Substitutions in a minibinder against a Chloroflexota DUF1844 protein

The starting design was a 94-residue minibinder that laid two helices against a DUF1844 domain-containing protein from Chloroflexota. Every structure and outcome described here was computed, and none was measured.

Target sequence: MSEETSNGIISEDQAVELLALFVSSAQLLMHEPAHYGPLRLLTATERLSAMMLEKATEETRPFLELAIERIPQMHVQMSDVPAYKAGLEELNAAIGDCLVRRAGLEEGASQ

Starting binder: SKKEKHKKKVKKLEDSLDKQVDKRDEVLEKNKDNKLLSKIILDDFEYTGSMHILSTIYQAEKDGDSKDDIDDFKNVLKKFLKKVRKLRIKYLLN

Predicted complex (target, then binder):
Amino acid sequence: MSEETSNGIISEDQAVELLALFVSSAQLLMHEPAHYGPLRLLTATERLSAMMLEKATEETRPFLELAIERIPQMHVQMSDVPAYKAGLEELNAAIGDCLVRRAGLEEGASQ
Amino acid sequence: SKKEKHKKKVKKLEDSLDKQVDKRDEVLEKNKDNKLLSKIILDDFEYTGSMHILSTIYQAEKDGDSKDDIDDFKNVLKKFLKKVRKLRIKYLLN
Repeated sequence: MSEETSNGIISEDQAVELLALFVSSAQLLMHEPAHYGPLRLLTATERLSAMMLEKATEETRPFLELAIERIPQMHVQMSDVPAYKAGLEELNAAIGDCLVRRAGLEEGASQ
Repeated sequence: SKKEKHKKKVKKLEDSLDKQVDKRDEVLEKNKDNKLLSKIILDDFEYTGSMHILSTIYQAEKDGDSKDDIDDFKNVLKKFLKKVRKLRIKYLLN
């Protein structure tokens, strides 16, 4: 039986779908307004977050839930540049907090 | 005038979206044997273009634009979705 033995959080099919999104988006962004760049990166972030949600650890899940909720709201506001920048700052702070929590978990687990 | 400024804004948005439709048609044609990739490209295009137009509507409402001016942007969305549907028929259903 071929089980999903990769990283265990997402399947290889899910990862390849994201790679296809990244590559095709990069090609198309050469011909689009520059402000579409953040939109495409956040779209990929939201999709990856949704793919990860089922198996995510407690240290990671708060960021994934925030991303899934906030990114669509930010896209509706993308013409309001100050609001969009504030959303990016919020996401950046949240992923930073996530990284710190995950680093503490690895130290705690070694005990 | 304010009306001419608004019409120019609508035209600029429509022209930008039309260029993006043309570019998608070009990329999809070069990859027409690959429906999996074509679906990813078209799903993303529908989302991205719709969000650009919806954010324009949201900002127009926040700025207190008239109902007629907001309806012009809603019409841009309807036309855009029709163009995406034509691309889906061409590349995913045939």

Binder helix 1 covered target Q27, L28 and the loop carrying H31 and E32. Helix 2 ran from target A20 and L21, past Y36 and R40, to the stretch from H75 to D80. Below, residues belong to the binder unless marked as the target's, and the parent is the best design at that point.

Under the first candidate, S16A with K23E, interaction with the target was predicted to be disfavoured. In helix 1, S16 had only grazed target P33, while K23 had packed and hydrogen-bonded against target H31. Neither new side chain could be placed reliably, so the cause stayed uncertain.

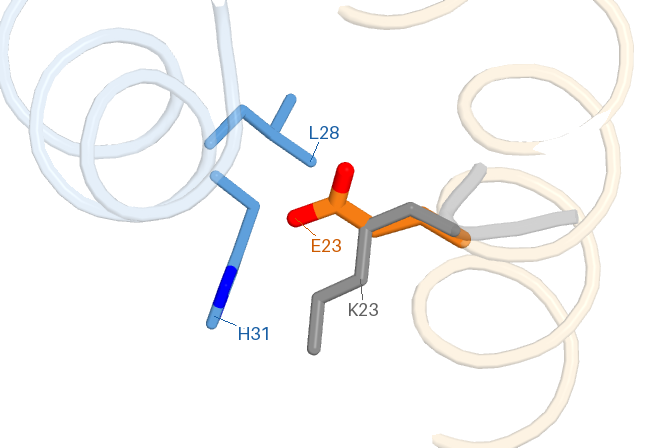
K23E beside target L28 and H31, with the old side chain gray, the new one orange and target residues blue. Dashes in these pictures mark polar contacts in a single prediction; the text goes by what most predictions agree on, which may be fewer bonds.

Introduced into helix 1, V27L left predicted affinity about the same, and the parent stayed. Valine had rested on target Q27 and L28, whereas leucine met only L28, so the extra carbon apparently bought nothing.

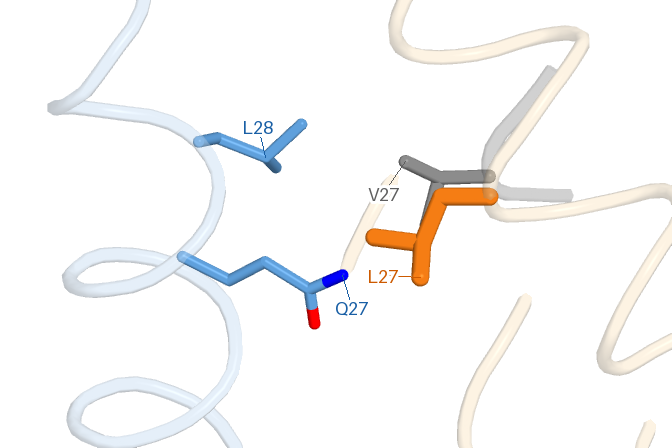
V27L with target Q27 and L28.

In the presence of Y47Q, in helix 2, modelled binding appeared unaffected. Tyrosine had packed against target T43 and H75 and hydrogen-bonded to the latter. Glutamine scarcely reached either, suggesting that those contacts were dispensable or offset by new packing of T48 on target R40. The parent kept its tyrosine.

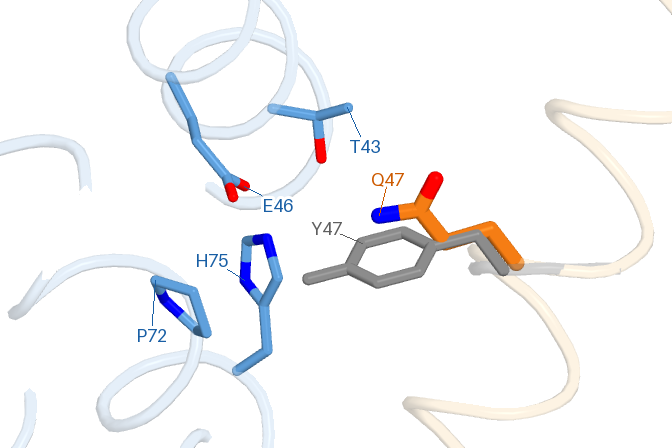
Y47Q with target T43, E46, P72 and H75.

For Q59L, further along helix 2, the affinity prediction went up. Glutamine had only skimmed target S79 and D80, but leucine settled against S79, and binder S55 gained packing on target M78 and S79. Although some contacts elsewhere were lost, a nonpolar side chain may have seated this end better against the loop. This candidate became the parent.

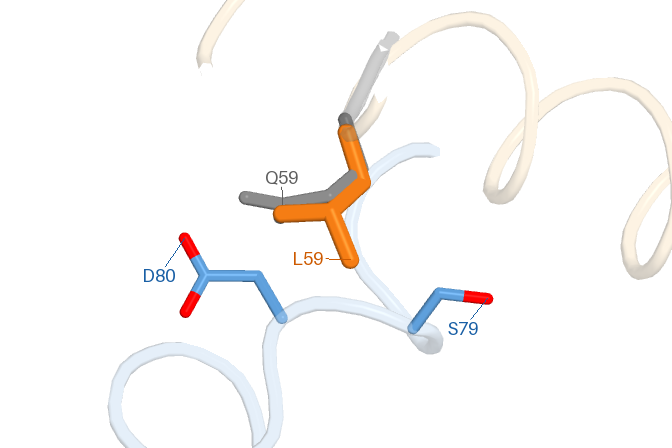
Q59L with target S79 and D80.

Taken together, I41S and S55V were predicted to make binding far weaker than the parent's. In helix 2, I41 had leaned on target S24, and S55 had hydrogen-bonded to target S79. Neither replacement had a dependable position. Lost nonpolar bulk at 41, a branched side chain without a hydroxyl at 55, or both could have been responsible.

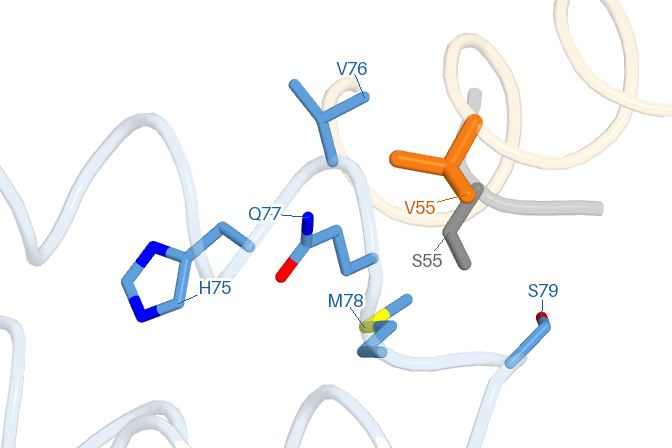
S55V with target H75, V76, Q77, M78 and S79.

Under Q20V with K23Q, both in helix 1, the computed interaction was disfavoured. Valine kept Q20's contact with target E32 but lost its packing and hydrogen bond to target Y36. Q23 stayed on target H31 and added packing and a backbone hydrogen bond at target L28. These mixed changes did not clearly explain the decline.

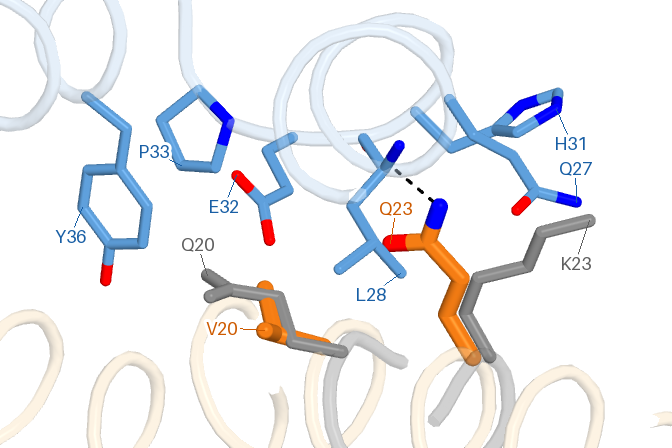
Q20V and K23Q with target residues including L28, H31, E32 and Y36.

Introduced together into helix 1, Q20A and R24H improved predicted affinity. Alanine gave up the hydrogen bond to target Y36 and made little contact. R24 had formed a salt bridge with target E32 but sat near the positive charge of target R40. Histidine kept the packing on target L28 and hydrogen-bonded to R40 instead. Relief of repulsion was a plausible reason, though neither substitution was tested alone. Both were carried forward.

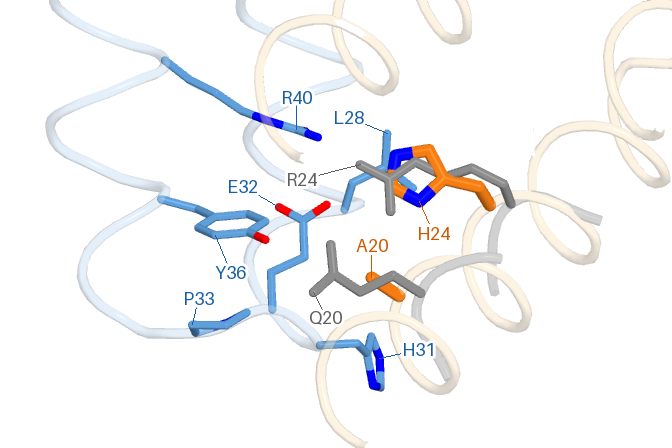
R24H and Q20A with target residues including L28, E32, Y36 and R40.

In the presence of L17P, modelled binding appeared diminished. Both residues merely brushed target Y36, but K23 lost its hydrogen bond to target H31. Proline lacks the backbone NH that a helix uses, so it may have distorted helix 1.

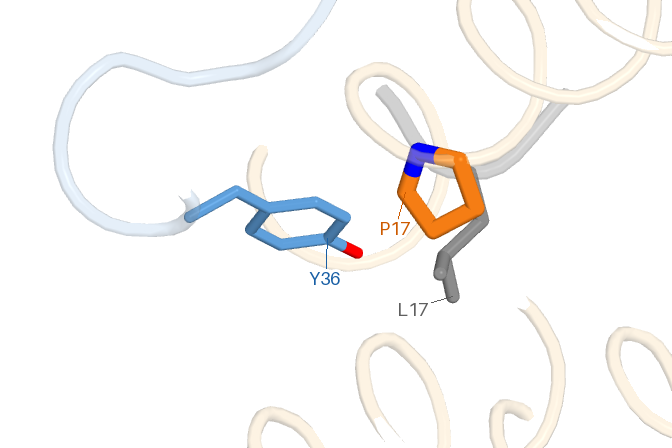
L17P with target Y36.

For L37E, in helix 2, the affinity prediction went down. Leucine had lightly touched target A20 and S24, whereas glutamate made no lasting contact, and D44 lost packing on target R40. A charge may have been unwelcome beside this uncharged patch.

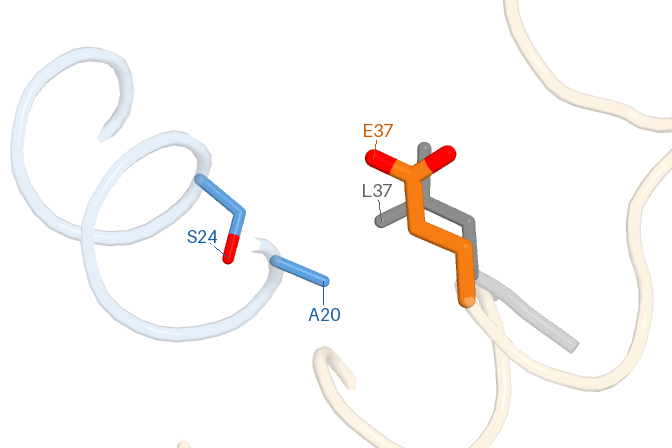
L37E with target A20 and S24.

Taken as a pair, K23L and L59H were expected to bind the target far less tightly than the parent. L23 lost the hydrogen bond to target H31, though it packed on target L28, H31 and E32. H59 touched only target S79, where leucine had also reached D80. The contacts did not explain so large a drop.

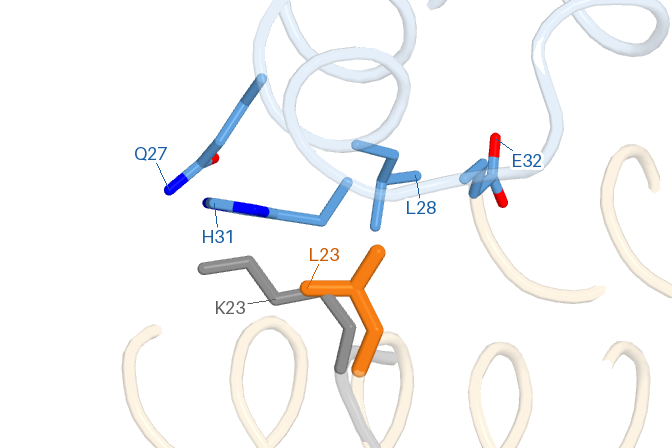
K23L with target Q27, L28, H31 and E32.

Under K23F, interaction with the target was predicted to be favoured. Lysine had engaged only target H31, while the phenyl ring spread across target Q27, L28 and H31. H24 also gained packing on target E32, and I41 on target L28. A broad, flat side chain seemed worth more here than lysine's hydrogen bond, and F23 joined the parent.

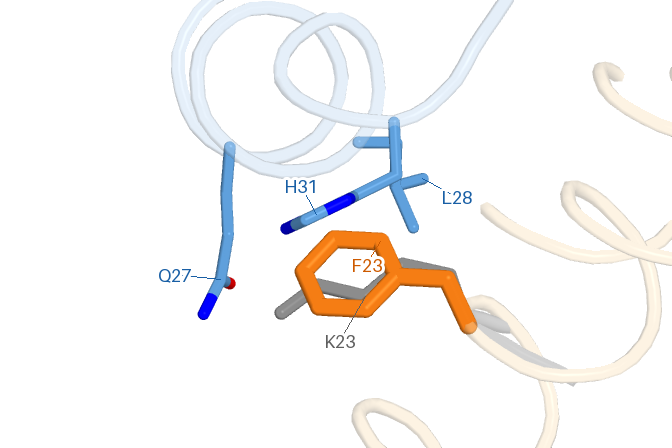
K23F with target Q27, L28 and H31.

Introduced into that parent, V27I and D44N roughly conserved predicted affinity and were not kept. Isoleucine covered target Q27 and L28 as valine had. In helix 2, asparagine stayed on target L21 but exchanged aspartate's salt bridge with target R40 for a hydrogen bond to target R47.

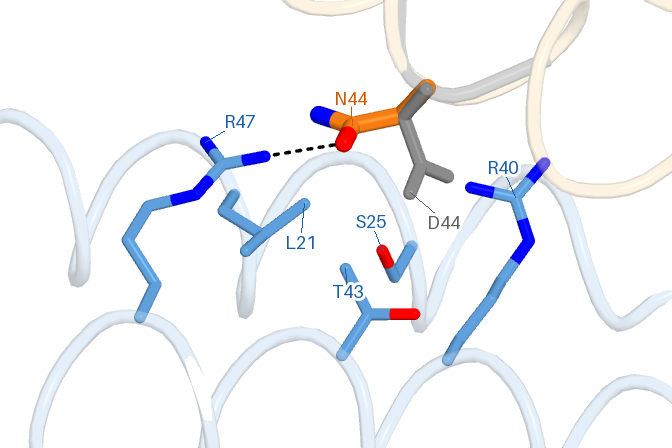
D44N with target residues including L21, R40 and R47.

With D44V present, modelled binding appeared essentially unchanged, and the parent stood. Valine kept the packing on target L21 and lost the salt bridge to target R40. That bridge apparently contributed little on balance, or the shifts in contacts elsewhere made up for it.

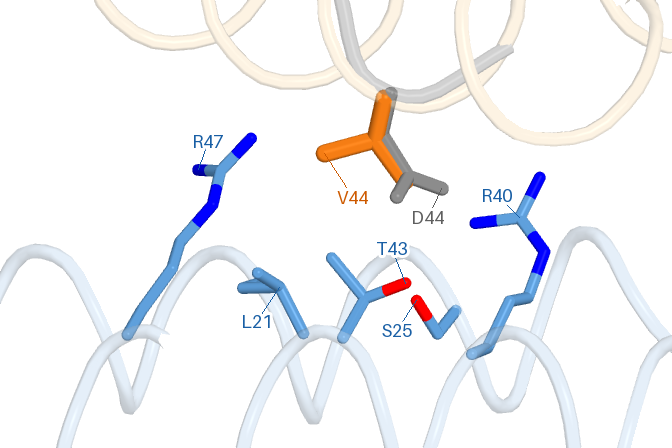
D44V with target L21, S25, R40, T43 and R47.

For D44E with Y47F, the affinity prediction rose. The longer glutamate stayed on target L21 and paired with target R47 instead of R40. Phenylalanine kept tyrosine's packing on target L39 and H75 without the hydrogen bond, while M51 gained contact with target L39 and H52 with target M78. The new salt bridge, closer nonpolar packing or both may have helped. Both substitutions were carried forward.

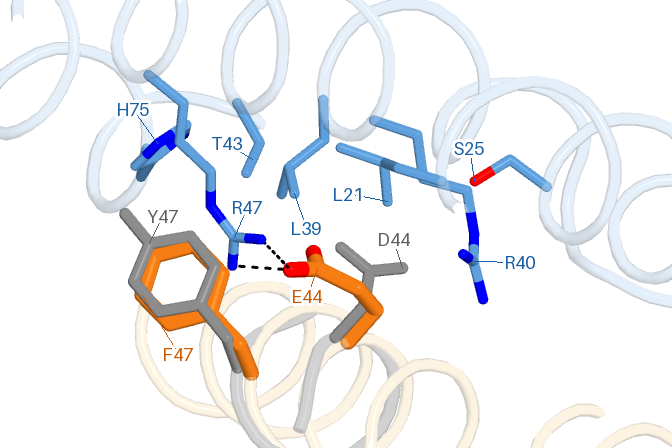
D44E and Y47F with target residues including L21, L39, R40, R47 and H75.

Taken together, F23I and F47W were predicted to leave binding far weaker than the parent's. Isoleucine held on to target H31 but lost Q27 and L28. Tryptophan stayed on target H75 but left target L39 to pack and hydrogen-bond at T43. Lost coverage of either target leucine could have mattered.

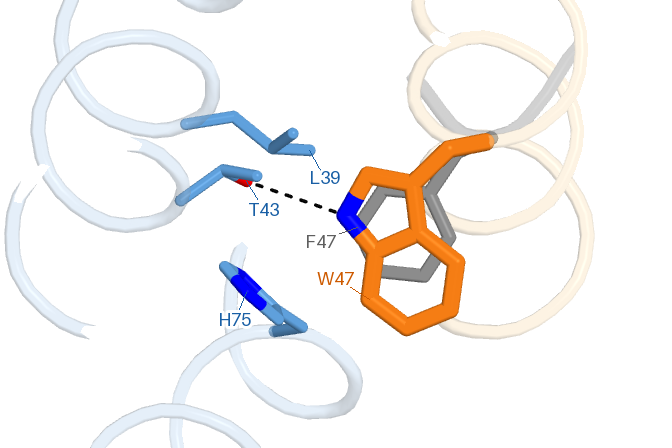
F47W with target L39, T43 and H75.

Under the reversions F23K and E44D, the computed interaction was disfavoured. Lysine reached only target H31, aspartate returned from target R47 to R40, and M51 came off target L39. The result fitted the earlier benefit of F23 but did not isolate the value of E44.

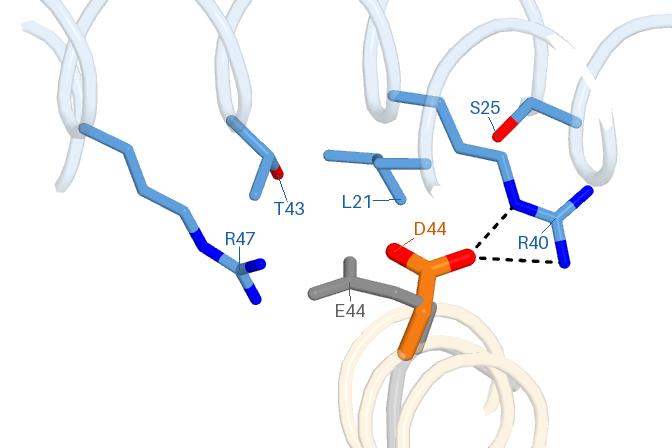
E44D with target residues including L21, R40 and R47.

Introduced together, F23K and F47Y compromised predicted affinity. Hydrogen bonds to target H31 and H75 returned, but position 23 no longer covered target Q27 and L28, and H24 lost its hold on target E32. Losing F23 could have been enough, so the cost of the tyrosine hydroxyl remained unknown.

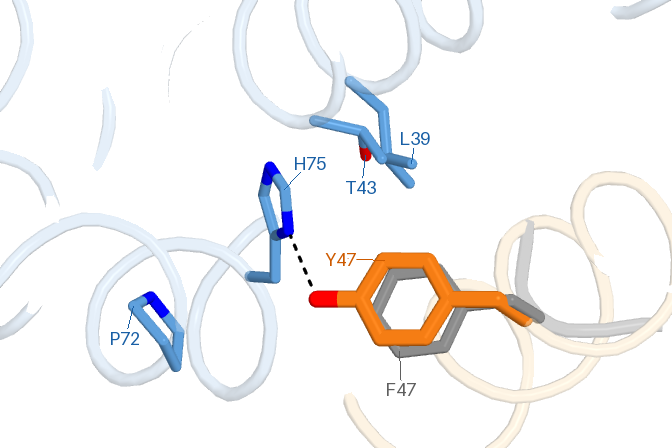
F47Y with target L39, T43, P72 and H75.

The best design overall carried Q20A, K23F, R24H, D44E, Y47F and Q59L. It was predicted to bind far better than the starting design, with a confidently modelled interface.

Final binder: SKKEKHKKKVKKLEDSLDKAVDFHDEVLEKNKDNKLLSKIILDEFEFTGSMHILSTIYLAEKDGDSKDDIDDFKNVLKKFLKKVRKLRIKYLLN

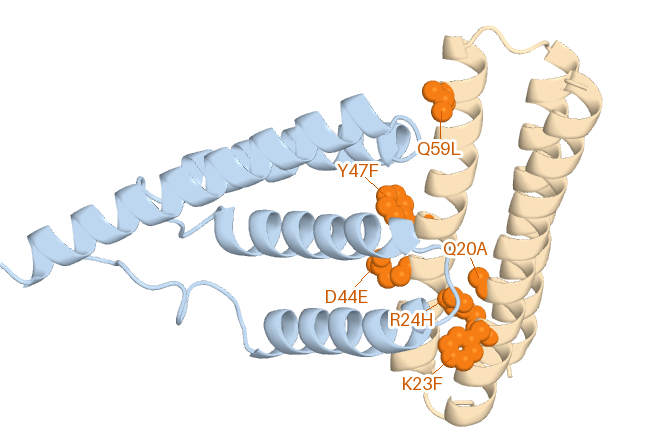
The final complex, with the target pale blue, the binder pale orange and side chains that differ from the start as orange spheres.

On helix 1, the predictions favoured an aromatic ring at 23 over target Q27, L28 and H31, with an aliphatic residue at 27. They also preferred alanine at 20 together with histidine at 24, which removed a positive charge near target R40.

On helix 2, they favoured leucine at 59 against target S79 and D80, and the pairing of glutamate at 44, reaching target R47, with phenylalanine at 47, on target L39 and H75. Position 44 also tolerated neutral residues that kept contact with target L21. T48, M51 and H52 formed the middle of the interface around target Y36, L39 and H75, and K62 paired with target D80, though none of these binder positions was varied.

The predictions argued against proline at 17 and glutamate at 37. The largest predicted losses came from I41S with S55V, K23L with L59H, and F23I with F47W. Since each was a double substitution, the cautious reading is to keep isoleucine at 41, a small hydrogen-bonding serine at 55, leucine at 59 and the phenyl rings at 23 and 47.